Mutations in a nanobody against a Halomonas histidine kinase

The target was a multi-sensor hybrid histidine kinase from Halomonas, possibly a single domain of it. The binding site was a largely helical surface of mixed hydrophobic, polar and acidic character that included the end of the chain. Structures and outcomes were computed rather than measured, with effects on binding predicted from modelled interfaces.

Target sequence: MTLLLESLQEFDIDTGLMYADGDQELYLEVLAMFHEQLVTEFANLPQQLSAPITDETARQVHTLKGSASSVGAKQIEAAANTIDQRIKEEASAIDATLLEKLNSAIIAAVQALNRAL

Starting nanobody: QVQLQESGGGLVQPGGSLRLSCAASGFSISTNPMYWVRQAPEKGLEWVSTIYIRIDKAYYKDSVKGRFTVSRDNAKNTLYLQMNSLKPEDAAQYYCAKVEIYDDENGFYYVSQDYRGQGTQVTVSS

Modelled complex:
């Protein structure tokens, strides 16, 4: 278990373990749940954000931000937080560079979790 | 090259059981998360179960928890789905899959589930 966690350089493991009360088995289960969300619920989110923002898409961004924070996915959290703020400020469009950062962060996280889980 | 072959489907009465198999070649299931998904006629793909092989954990859609069990035989490179207490709403084409990452035509990178077999049909009727 410990060696699998050390391979997750895309994640702030210390932060993720803190939310799991230091329980490595629990953290791995939360990481597996996050992987499921990335592959299913959030899989097309960056593409959806290139179109007009809906209430559902806004909720997905907010949820992704929270989920990423709790597992230590700092790159996803940062991009999702910025997009969440833009939506709250009623931006007419989300910057393409920001969407690309979110997309790249999600891909990197999925690749890391595929190797570790 | 990656190939997945599903089998074991069939016709069963409500309350019956089936065991599906997913034979993989071109990659090892022991080093990849694996999925079961299903598709009923004129509906989209529905996630059923995921198994994380390295940590030996499986997760299930709520409606199948307690009735479906995923397992594997690493020596045969084969994933299984044991389906008990089958209901009419479980009728679908069942596929196994692994995650694929690809570029779309517009330059966006996608994280998606892919399935590669033809699937196996599960029919539940009186």
């Amino acid at each position: 278990m410990t060696l699998l966690l050390e391979s997750l350089q895309e994640f702030d493991i210390d932060t993720g373990l803190m939310y799991a009360d230091g329980d490595q088995e629990l953290y791995l289960e939360v990481l597996a749940m996050f992987h499921e969300q990335l592959v299913t619920e959030f899989a097309n989110l960056p593409q959806q954000l290139s179109a007009p923002i809906t209430d559902e898409t806004a909720r997905q961004v907010h949820t992704l931000k929270g989920s990423a924070s709790s597992v230590g996915a700092k790159q996803i959290e940062a991009a999702a937080n910025t997009i969440d703020q833009r939506i709250k400020e009623e931006a007419s469009a989300i910057d393409a560079t920001l969407l690309e950062k979110l997309n790249s962060a999600i891909i990197a996280a999925v690749q890391a979790l595929n190797r570790a889980l | 090259q990656v190939q997945l072959q599903e089998s074991g489907g069939g016709l069963v009465q409500p309350g019956g059981s089936l065991r599906l198999s997913c034979a993989a070649s071109g990659f090892s299931i022991s080093t990849n998360p694996m999925y079961w998904v299903r598709q009923a006629p004129e509906k989209g793909l529905e996630w059923v179960s995921t198994i994380y092989i390295r940590i030996d954990k499986a997760y299930y859609k709520d409606s199948v928890k307690g009735r479906f069990t995923v397992s594997r035989d690493n020596a045969k490179n084969t994933l299984y789905l044991q389906m008990n207490s089958l209901k009419p709403e479980d009728a679908a084409q069942y596929y196994c899959a692994k995650v694929e990452i690809y570029d779309d035509e517009n330059g966006f990178y996608y994280v998606s589930q892919d399935y590669r077999g033809q699937g196996t049909q599960v029919t539940v009727s009186s």

Residues were numbered sequentially along each chain, without an antibody scheme. Each trial was made from, and compared with, the best variant so far, called the working design.

1. Asn106 in the binder's third binding loop (CDR3), which had no steady target contact, was mutated to Asp. Predicted affinity was about the same, and the mutation was not kept. Asp106 also lacked a partner, which probably explained the indifference to its charge.

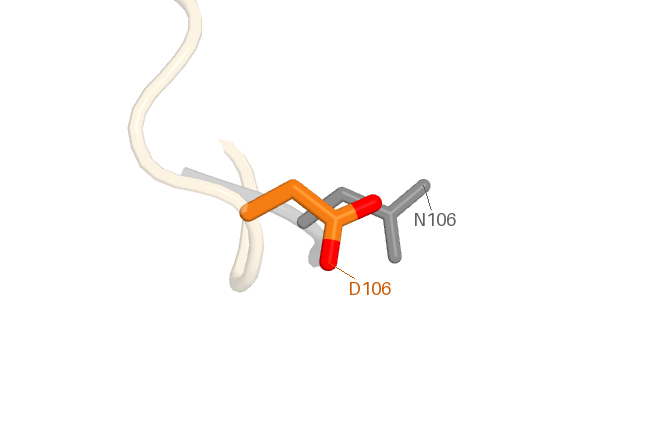
Asn106 to Asp, with the old side chain gray and the new one orange; target residues, blue in close-ups, were too distant to draw here. These views use one predicted model apiece and draw its polar contacts as dashes; some don't hold up in repeat predictions, and the text doesn't count them.

2. Gln113 in CDR3, also without a stable contact, was changed to Leu. The predicted effect was positive, and this became the working design. Leu113 rested against target Val39, suggesting a gain from covering hydrophobic surface, although contacts also shifted in CDR2.

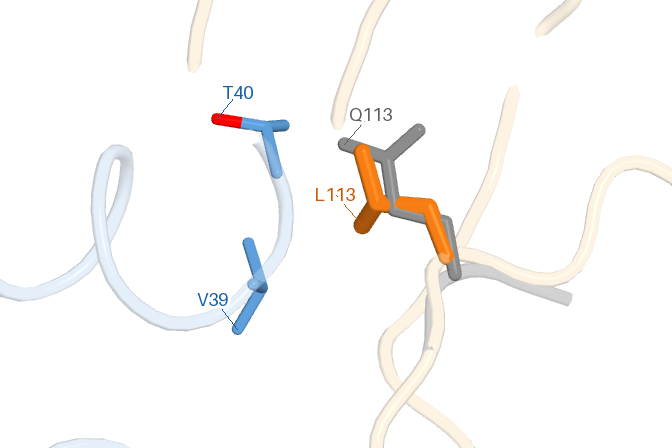
Gln113 to Leu, with target Val39 and Thr40.

3. Tyr110 in CDR3, which lay against target Gln47, was mutated to Val. Predicted affinity was higher, and the mutation was carried forward. The smaller side chain only grazed Gln47, so the contacts did not explain the gain.

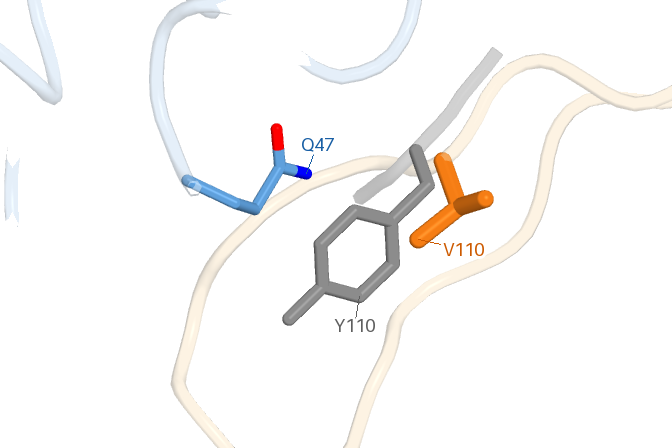
Tyr110 to Val, with target Gln47.

4. Pro33 in CDR1, in contact with target Asn114, was changed to Asn. The predicted effect was neutral, and Pro stayed. Asn33 made only faint contact with target Asn114 and Leu117, suggesting that close packing here mattered little.

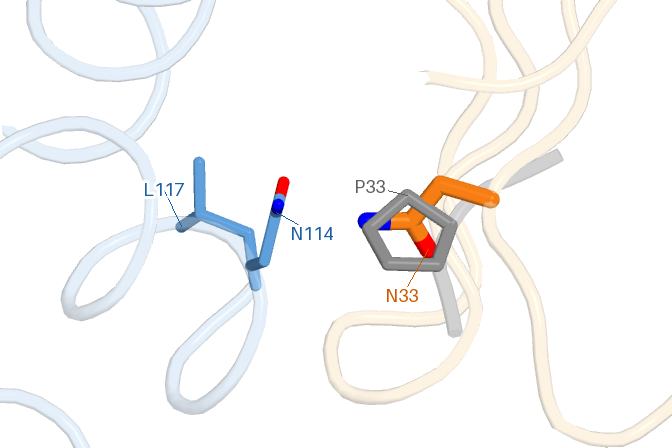
Pro33 to Asn, with target Asn114 and Leu117.

5. Tyr35 to Lys replaced a CDR1 residue that hydrogen-bonded to target His35 and touched target Val39. Predicted affinity was much lower, and the variant was dropped. Lys35 held no steady contact, and the nanobody adopted a different pose. A flexible, charged chain was probably a poor substitute for a ring beside hydrophobic Val39.

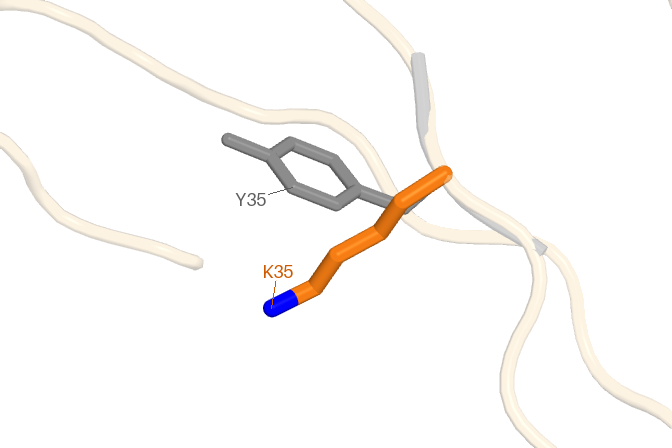
Tyr35 to Lys, with the old binder laid onto the new pose and no target residue near enough to draw.

6. Tyr52 to Glu, Ile55 to Thr and Tyr109 to His were combined. In CDR2, Tyr52 had contacted target Ala32, His35 and Leu117, hydrogen-bonding to His35, while Ile55 had touched target Leu28 and Leu117, sharing a backbone hydrogen bond with the latter. Tyr109 in CDR3 had lain against target Ile107 and bonded through its backbone to target Asn103. The predicted effect was strongly negative, and none was kept. The variant could not be placed reliably. Polar replacements may have disrupted hydrophobic packing by CDR2, but no mutation was isolated.

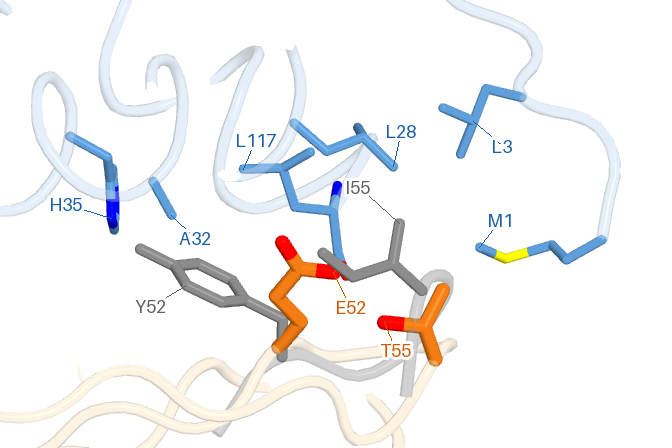
Tyr52 to Glu and Ile55 to Thr, laid onto the earlier pose, with target Leu28, Ala32, His35 and Leu117.

7. The same residues, with the same initial contacts, were mutated differently: Tyr52 to Ala, Ile55 to Val and Tyr109 to Trp. Predicted affinity was far lower, and the working design stood. Again no dependable pose emerged. Both variants had lost the Tyr52 ring, a plausible shared cause, though the other mutations could have contributed.

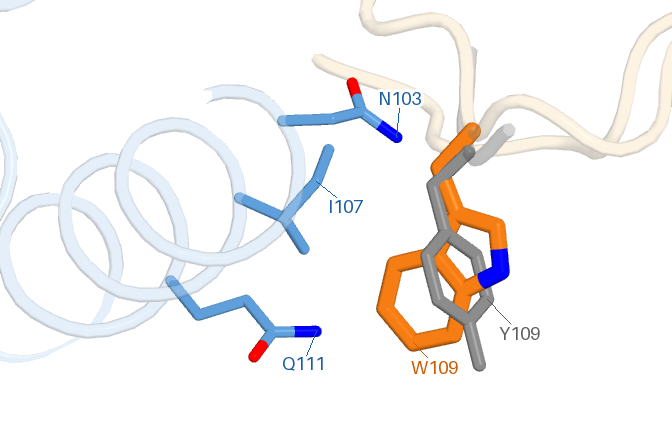
Tyr109 to Trp, with target Asn103, Ile107 and Gln111.

8. Asn106, still without a steady partner, was mutated to Asp in the current working design. Predicted affinity hardly moved, and Asn remained. This time Asp106 hydrogen-bonded to target Gln47, a gain perhaps offset by the cost of drawing a charged group away from water.

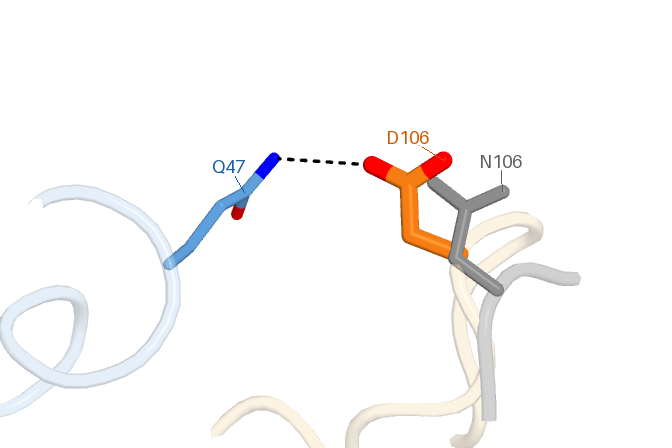
Asn106 to Asp, with target Gln47.

9. Ile55, which touched target Leu28 and Leu117, was changed to Leu. The predicted effect was negative, so Ile was retained. Leu55 preserved the Leu28 contact and the backbone bond to Leu117 but no longer packed against Leu117. Because the two side chains are isomers, shape probably mattered more than hydrophobicity alone.

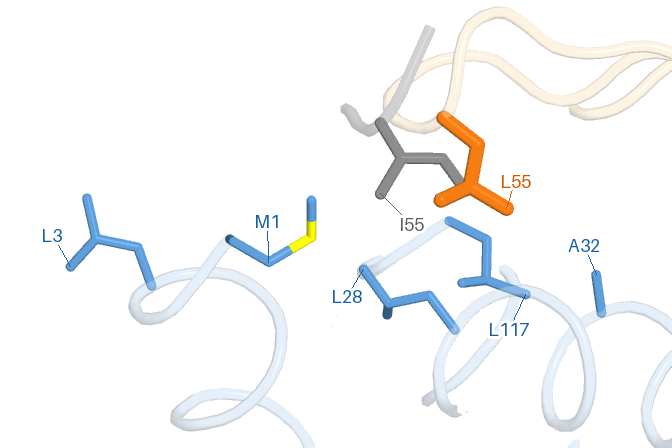
Ile55 to Leu, with target Leu28, Ala32 and Leu117.

10. Lys57 to Arg, Asn106 to Asp and Val110 to His were made together. Lys57 in CDR2 had formed a salt bridge with target Glu25, Asn106 had no stable contact, and binder Val110 had brushed target Gln47. Predicted affinity was higher, and all three entered the working design. Arg57 kept the salt bridge, Asp106 and His110 both hydrogen-bonded to Gln47, and His110 also packed against it. Better polar pairing with that amide may have helped, though Asp106 alone had been neutral and the other two were not tested separately.

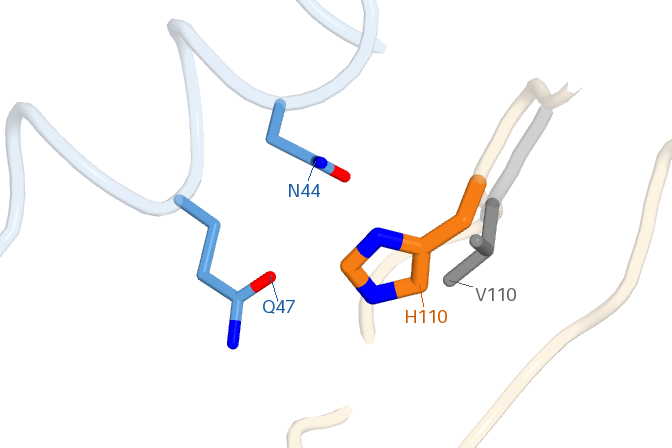
Val110 to His, with target Asn44 and Gln47.

11. This trial combined Pro33 to Asn, Tyr35 to Phe and Tyr109 to His. Pro33 had touched target Asn114, Tyr35 had hydrogen-bonded to target His35, and Tyr109 had engaged target Asn103 and Ile107. The predicted effect was positive, and the set was carried forward. Phe35 packed against target His35 and Val39, His109 preserved the tyrosine's contacts, and Asn33 skimmed target Asn114 and Leu117. Among other shifts, binder Val111 reached target Ala43 and Asp106 lost its bond to target Gln47. The Tyr35 hydroxyl appeared dispensable, but the gain could not be assigned to one mutation.

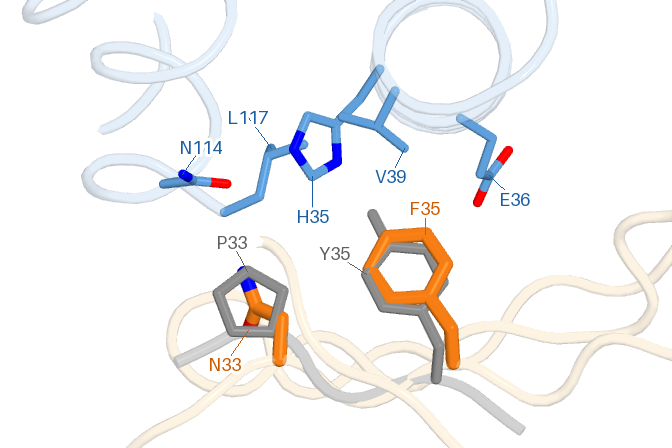
Tyr35 to Phe and Pro33 to Asn, with target His35, Glu36, Val39, Asn114 and Leu117.

12. Thr50 to Met, Arg54 to Trp and Val111 to Tyr were introduced together. Thr50 had no steady contact. Arg54 had lain against target Leu4, Ala116 and Leu117, with a backbone bond to Leu117, and Val111 had sat among target Val39, Ala43, Ile107 and Val110. Predicted affinity was much lower, and the set was discarded. No reliable pose was obtained. Bulky rings may have crowded closely fitted sites, although their separate effects were unknown.

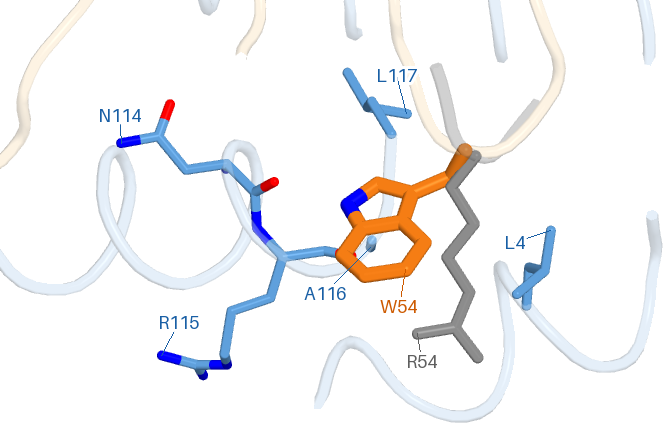
Arg54 to Trp, laid onto the earlier pose, with target Leu4, Asn114, Arg115, Ala116 and Leu117.

13. Ile101 in CDR3, which contacted target Ile107 and Gln111, was shortened to Val. Predicted affinity was essentially unchanged, and Ile stayed. Val101 kept only the Gln111 contact, suggesting that reaching Ile107 from here added little.

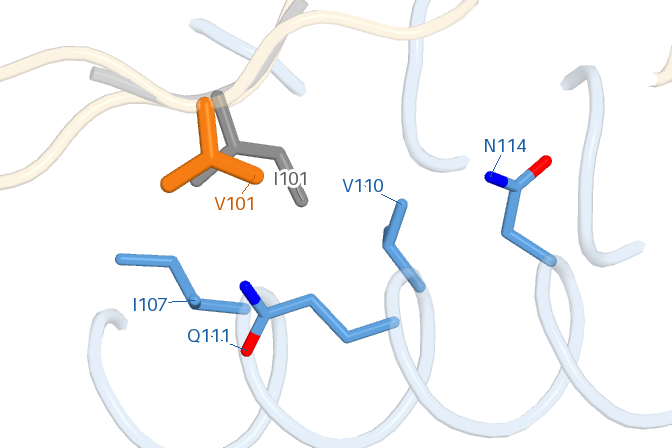
Ile101 to Val, with target Ile107, Val110, Gln111 and Asn114.

14. Phe35, which rested on target His35 and Val39, was mutated to Trp. The predicted effect was neutral, and Phe was retained. Trp35 kept both contacts and added target Glu36, while binder His110 lost its hydrogen bond to target Gln47. The site seemed to accept a larger ring, with gains and losses across the interface perhaps cancelling.

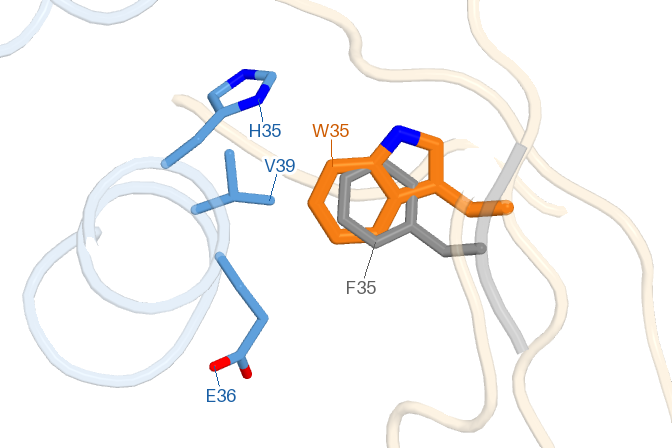
Phe35 to Trp, with target His35, Glu36 and Val39.

15. Phe35 to Tyr, Val99 to Ala and His109 to Tyr were combined. Phe35 had touched target His35 and Val39, Val99 in CDR3 had also touched Val39, and His109 had engaged target Asn103 and Ile107. The predicted effect was strongly negative, and none was adopted. Tyr35 still met Val39 and Tyr109 added target Ile106, but binder Ala99 and Leu113 lost Val39, and binder Val111 lost target Ile107 and Val110. Both tyrosines had featured in earlier working designs, so thinner packing from Ala99 was a plausible but unisolated cause.

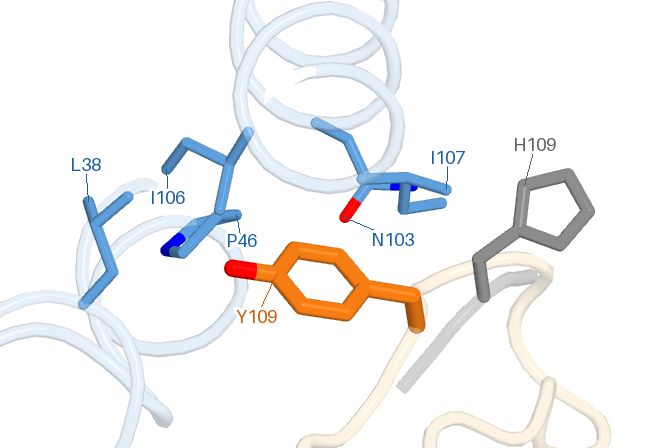
His109 to Tyr, with target Leu38, Pro46, Asn103, Ile106 and Ile107.

The best design overall came from trial 11, with predicted affinity far higher than the start and a confidently modelled interface. It differed from the start by Asn33, Phe35, Arg57, Asp106, His109, His110 and Leu113.

Final nanobody: QVQLQESGGGLVQPGGSLRLSCAASGFSISTNNMFWVRQAPEKGLEWVSTIYIRIDRAYYKDSVKGRFTVSRDNAKNTLYLQMNSLKPEDAAQYYCAKVEIYDDEDGFHHVSLDYRGQGTQVTVSS

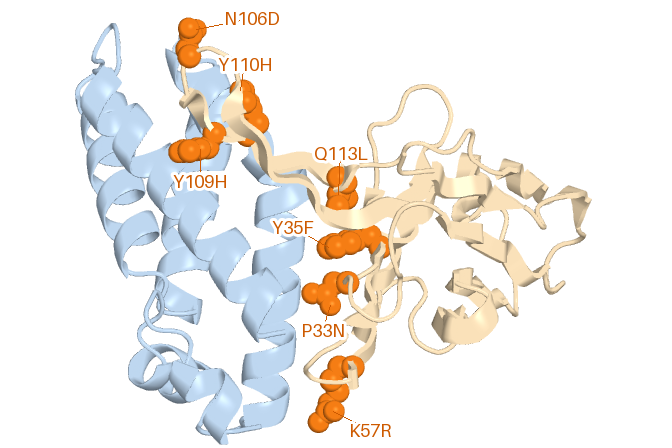
The final complex, with the target pale blue, the binder pale orange and side chains differing from the start as orange spheres.

The predictions favored hydrophobic cover around target Val39, supplied by an aromatic ring at binder position 35 and by Val99, Val111 and Leu113. In CDR2, they favored keeping Tyr52 against target Ala32 and His35, Ile55 against target Leu28 and Leu117, and the backbone of residues 53 to 55 bonded to Leu117. The preferred design also paired a positive side chain at binder position 57 with target Glu25, and a hydrogen-bonding His110 with target Gln47. Binder positions 33, 101 and 106 tolerated the single mutations tried. The predictions argued against Lys35 and Leu55 in the binder and, on the weaker evidence of combined mutations, against removing the ring at 52, shrinking Val99, or placing large aromatics at 54 and 111.